Client: The target is a DUF5678 domain-containing protein from a candidate division TA06 bacterium: MAKPTTTKIPGALLDELTAASIDDPKWLAENYSALVRRYPDQFVAVFNKKVVGSHRDISELMRLVDRRLPRVSKLVSTEYLTSKKATVIL

The starting nanobody, numbered sequentially along the chain: QVQLVESGGGLVQPGGSLRLSCAASGITSIELARGWYRQAPGKQRELVARSFSNGGTKYADSVKGRFTISRDNDKSTVYLQMNSLKPEDTAVYYCNIFIYDEEKDDFLISWGQGTQVTVSS

Consultant: Every structure and binding effect here is a computed prediction, not a measurement.

Client: Is D106E an improvement over the starting design?

Consultant: Yes, a predicted improvement, and it becomes the running best. In the binder's CDR3, Asp106 forms salt bridges with the target's Lys8 and Arg71, while the longer Glu keeps only the one to Lys8. Neighbouring Phe107 gains a backbone hydrogen bond to target Ile9, which may outweigh contacts lost elsewhere.

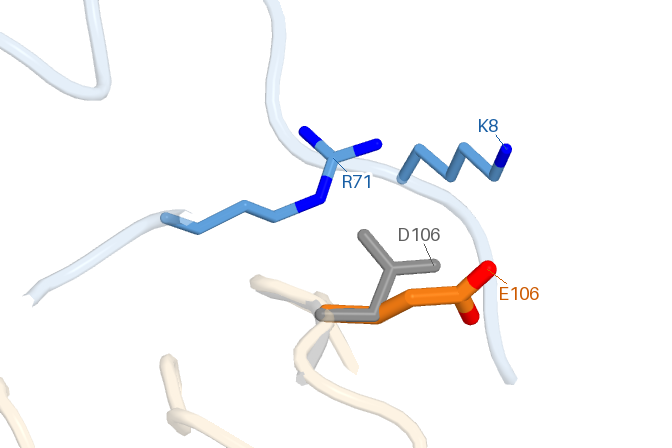
D106E beside target Lys8 and Arg71, with the old side chain gray, the new one orange and target residues blue. These views use one predicted model apiece and draw its polar contacts as dashes; the text counts only contacts that most of the models share.

Client: After S53I+F107W, how well does the nanobody bind?

Consultant: Probably far less well. Ile53 in CDR2 cannot make serine's hydrogen bond to target Asn48. The bulkier Trp107 keeps the target's Ile9 and Leu14 but loses Thr18, Phe47, Arg71 and Val72, suggesting a site that fits Phe closely. Either swap could be responsible.

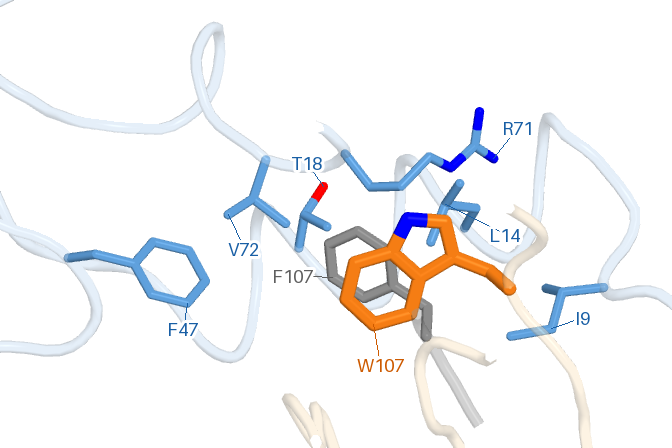
F107W with target Ile9, Leu14, Thr18, Phe47, Arg71 and Val72.

Client: Is T28D+S53A likely to harm binding?

Consultant: Yes, it is likely harmful. Thr28 in CDR1 only grazes target Lys50, and Asp makes no lasting contact. Ala53 lacks the hydroxyl that bonds to target Asn48, which is the more obvious loss, though the swaps are not separated.

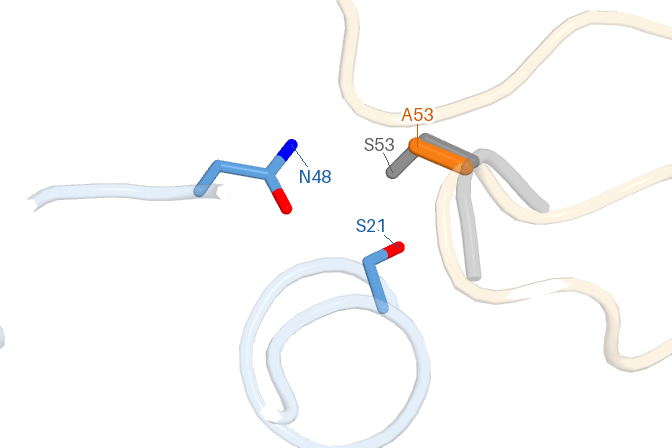
S53A with target Ser21 and Asn48.

Client: Does L32N+E102W improve on the running best?

Consultant: No, it is predicted to be a large step backward, with no reliable bound arrangement. Leu32 in CDR1 normally rests against the target's Phe47 and Asn48, and Glu102 in CDR3 pairs with its Lys50 and Arg68. The mutant gives up both a hydrophobic side chain and a complementary charge.

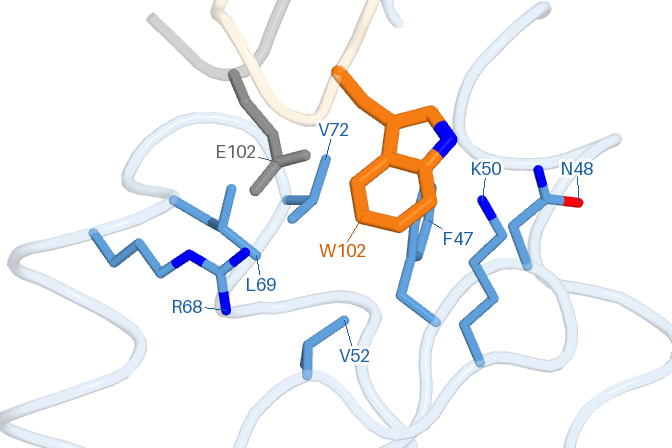
E102W among target residues including Lys50, Arg68 and Leu69.

Client: How does binding fare after F98Y+I109V?

Consultant: It is probably better, and both CDR3 swaps carry forward. Tyr98 covers the target's Ile9, Leu13 and Leu17, as Phe does. The smaller Val109 still touches Ile9 and keeps the backbone hydrogen bond to target Thr7. These unchanged contacts do not explain the gain.

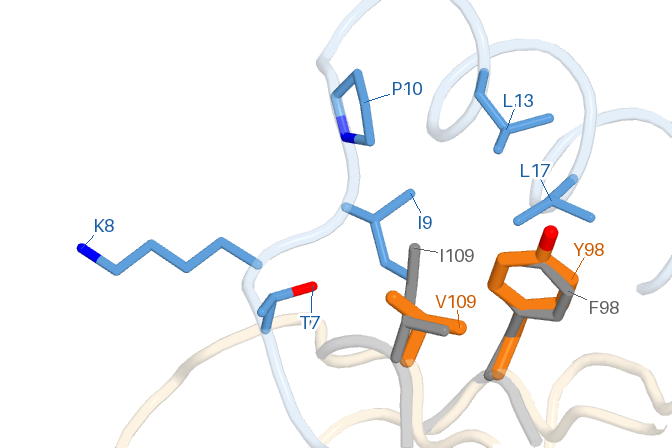
F98Y+I109V with target Thr7, Ile9, Leu13 and Leu17.

Client: Would Y98I+V109L be harmful?

Consultant: Yes, likely very harmful, and the model cannot place the binder with confidence. Both positions stay hydrophobic, but Ile98 has no ring to spread over the target's Ile9, Leu13 and Leu17, and Leu109 branches differently beside Ile9. Shape may matter as much as greasiness.

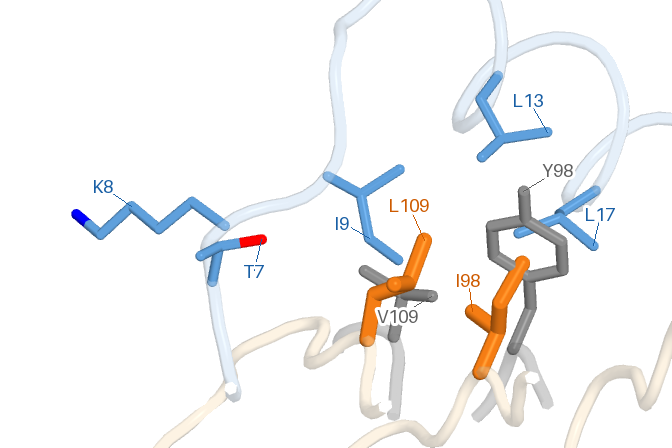
Y98I+V109L with target Thr7, Ile9, Leu13 and Leu17.

Client: Is Y98E+V109I an improvement?

Consultant: No, the prediction is a step backward. Glu98 loses target Leu13 and brings a charge to the nonpolar Ile9 and Leu17. Ile109 restores the original residue and keeps its bond to target Thr7, so I suspect the glutamate more.

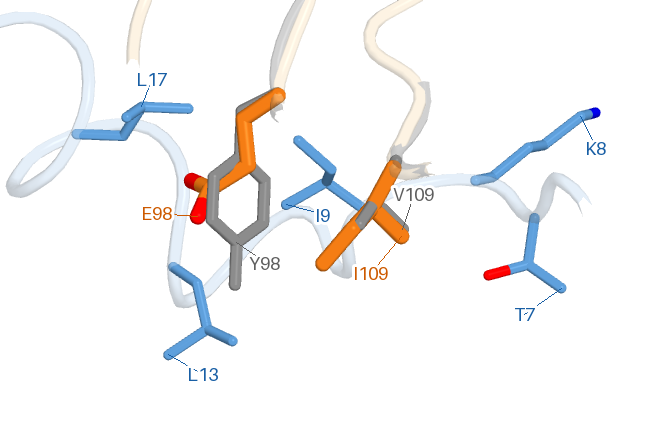
Y98E+V109I with target Thr7, Ile9, Leu13 and Leu17.

Client: After D105N+V109I, how well does it bind?

Consultant: Probably less well. Asp105 in CDR3 lies along the target's Leu69, Pro70 and Arg71, hydrogen bonding to the Arg71 backbone, whereas neutral Asn retains only Pro70. Ile109 makes the same contacts as Val. That points toward position 105 without isolating it.

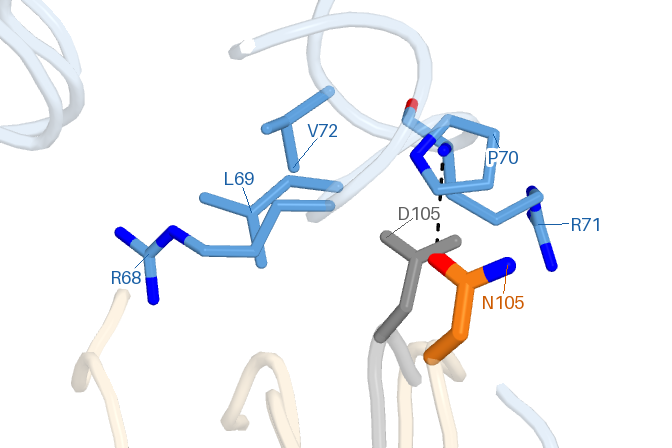
D105N with target Leu69, Pro70 and Arg71.

Client: Is F52L+N54F likely to hurt?

Consultant: Yes, severely by prediction, with no dependable docking. In CDR2, Phe52 sits on the target's Leu17, Ala20 and Ser21, while Asn54 hydrogen bonds to the backbone of the latter two. Leu offers less surface, and a Phe side chain cannot replace those bonds.

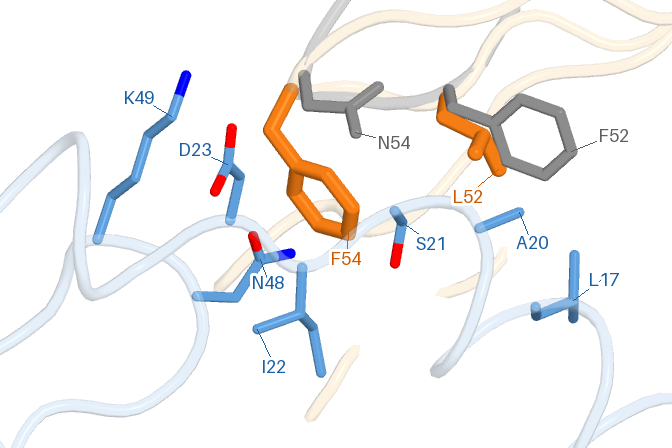
F52L+N54F laid onto the earlier design's pose, near target Leu17, Ala20 and Ser21.

Client: Does Y98L beat the running best?

Consultant: No, it is computed to be far worse, and its position on the target becomes uncertain. This swap comes alone, so the effect belongs to position 98. Leucine is hydrophobic but apparently cannot stand in for a flat ring across the target's Ile9, Leu13 and Leu17.

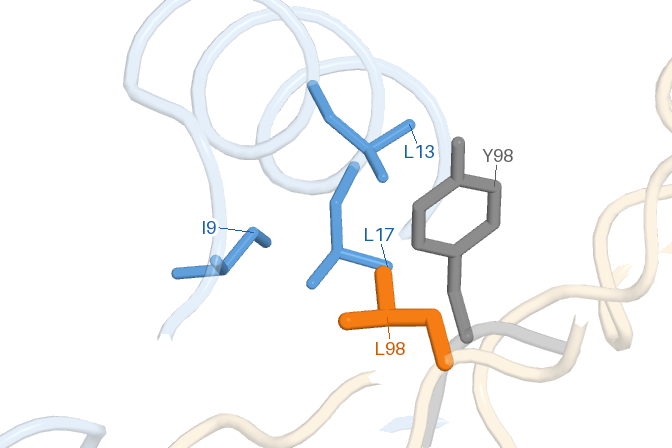
Y98L with target Ile9, Leu13 and Leu17.

Client: How well does the V109W mutant bind?

Consultant: Probably far less well, as no convincing complex emerges. Val109 sits against target Ile9, where the binder's backbone pairs with Thr7. A large indole plausibly crowds that close strand pairing.

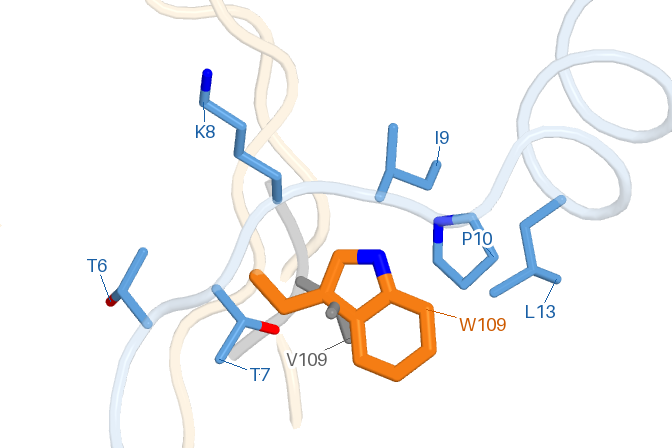
V109W with target residues including Thr7, Lys8 and Ile9.

Client: Is L32V+L108F likely to be harmful?

Consultant: Yes, likely very harmful. Val32 keeps target Phe47 and adds Leu17, while Phe108 in CDR3 keeps target Thr6 but trades Lys8 for Thr5. CDR2's contacts change too, with Ser53 losing its bond to target Asn48. Either swap may be disturbing the wider fit.

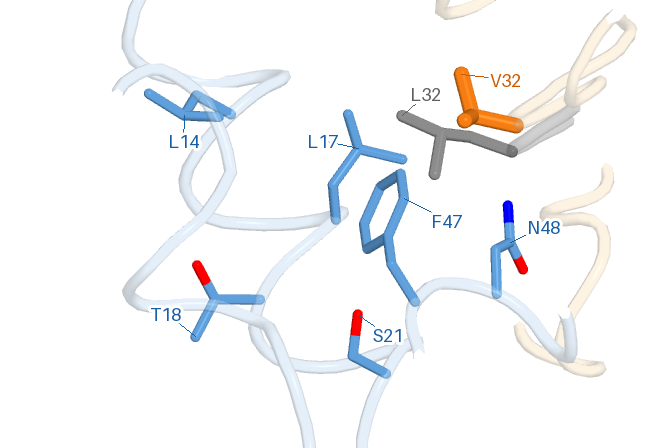
L32V with target residues including Leu17, Phe47 and Asn48.

Client: Is F52W+Y100L an improvement?

Consultant: No, a large predicted setback. Trp52 hydrogen bonds to the target's Leu17 backbone and still touches Ala20, but loses the packing on Leu17 and Ser21. Leu100 in CDR3 keeps tyrosine's partners, target Phe47 and Val72, with a smaller surface. The new bond does not appear to compensate.

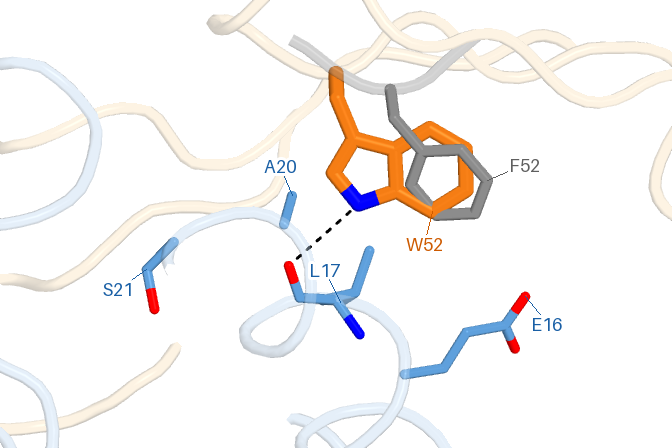
F52W with target Glu16, Leu17, Ala20 and Ser21.

Client: Where does Y98S+E106Y leave binding?

Consultant: Probably far weaker, and the binder shifts on the target. Little Ser98 leaves the hydrophobic patch and hydrogen bonds to target Glu16. In the running best, Glu106 touches target Lys8 and pairs with Arg71, whereas uncharged Tyr only brushes Arg71. Both a nonpolar anchor and a charge pair disappear.

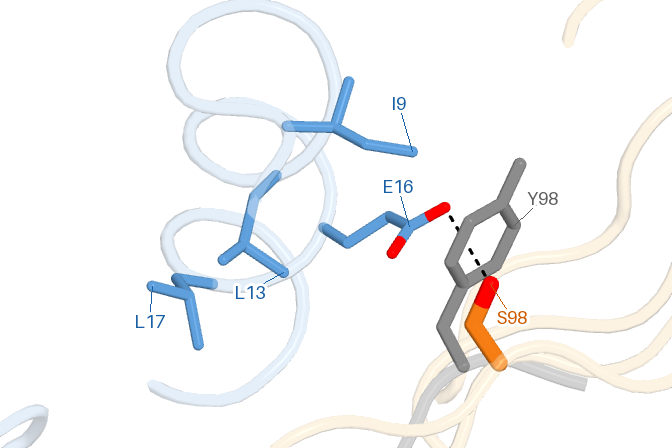
Y98S with target Ile9, Leu13, Glu16 and Leu17.

Client: Is S53T+N54S likely to harm binding?

Consultant: No, it is likely beneficial, and both swaps join the running best. Thr53 keeps the hydrogen bond to target Asn48, adds one to the Ser21 backbone, and bonds to Lys49 through its own backbone. Ser54 holds the target's Ala20 backbone, though no longer Ser21's. The binder's Leu32 also gains contact with Ser21 and Asn48. Together, these small hydroxyl residues seem to seat the loop better.

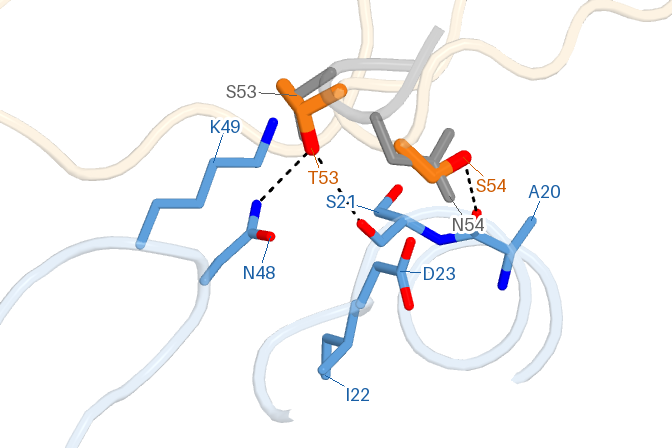
S53T+N54S with target Ala20, Ser21, Asn48 and Lys49.

Client: Does Y98E+D105L improve on that?

Consultant: No, it is modelled as far worse. Of tyrosine's partners, Glu98 retains only target Ile9. Leu105 moves to target Arg68, giving up Leu69, Pro70 and the bond to the Arg71 backbone. Charge lands on a nonpolar patch and leaves a polar site, and both may contribute.

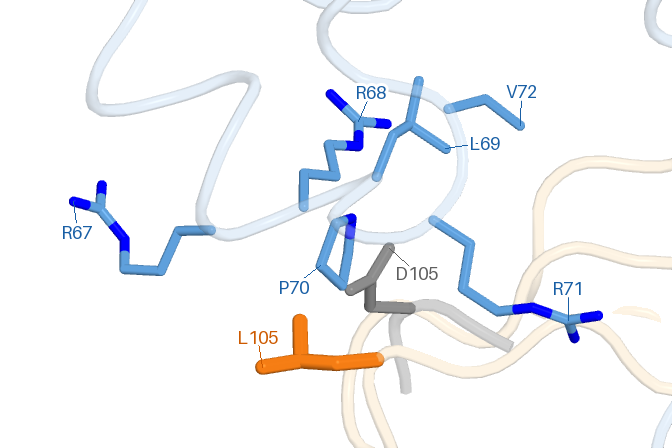
D105L with target Arg68, Leu69, Pro70 and Arg71.

Client: After T53N+L108V, how well does it bind?

Consultant: Probably far less well. Asn53 still bonds to the target's Asn48 and Lys49 but loses the Ser21 backbone. The shorter Val108 keeps target Thr6 and exchanges Lys8 for Thr7, and the binder's Arg50 loses its salt bridge to target Glu16. These modest changes only partly explain so large a drop.

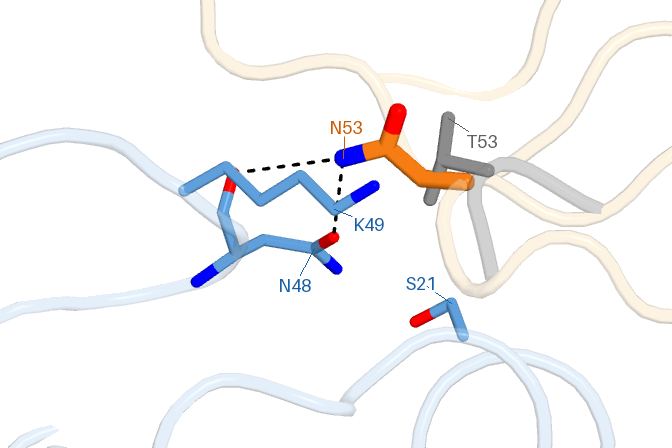
T53N with target Ser21, Asn48 and Lys49.

Client: Would F52K+Y100R be harmful?

Consultant: Yes, likely very harmful, with no trustworthy binding geometry. Phe52 covers the target's Leu17 and Ala20, and Tyr100 its Phe47, Leu69 and Val72. Flexible, positively charged side chains are presumably poor replacements on those nonpolar surfaces.

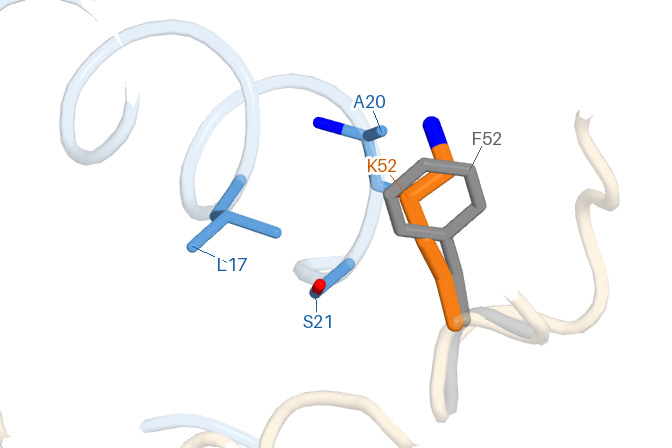
F52K laid onto the earlier design's pose, near target Leu17, Ala20 and Ser21.

Client: Which design comes out best overall?

Consultant: The one carrying S53T+N54S+F98Y+D106E+I109V, which has a confidently modelled interface and is predicted to bind far better than the start: QVQLVESGGGLVQPGGSLRLSCAASGITSIELARGWYRQAPGKQRELVARSFTSGGTKYADSVKGRFTISRDNDKSTVYLQMNSLKPEDTAVYYCNIYIYDEEKDEFLVSWGQGTQVTVSS

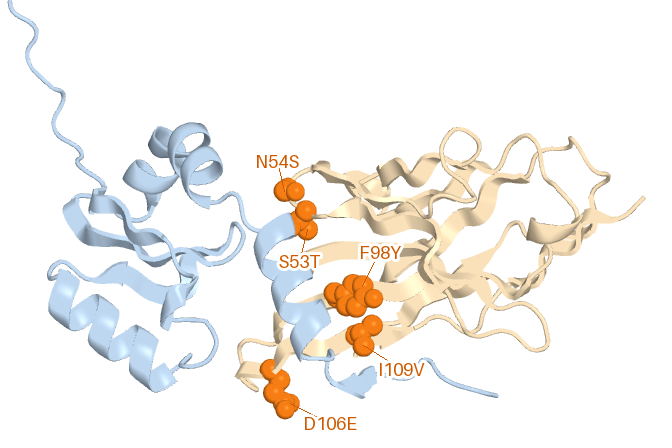
The final complex, with the target pale blue, the binder pale orange and side chains that differ from the start as orange spheres.

Client: So what does this target want from a binder?

Consultant: The predictions favor aromatic rings on its hydrophobic surfaces. The clearest case is binder position 98, with Tyr or Phe over target Ile9, Leu13 and Leu17. The binder's Phe52, Tyr100, Phe107 and Leu32 also look worth keeping, though they are only changed in paired swaps.

They also favor backbone pairing between binder residues 107, 109 and 111 and the target's Ile9, Thr7 and Thr5, with a compact residue such as Val at 109. In CDR2, Thr53 and Ser54 supply small hydroxyl side chains for target Ala20, Ser21 and Asn48. The acidic Glu102, Asp105 and Glu106 suit the region around the target's Lys8, Lys50, Arg68 and Arg71.

The predictions argue against Leu at 98 and Trp at 109. Less directly, they warn against charges on the nonpolar patches, enlarging Phe52 or Phe107, and removing the hydroxyl at 53 or the CDR3 acids.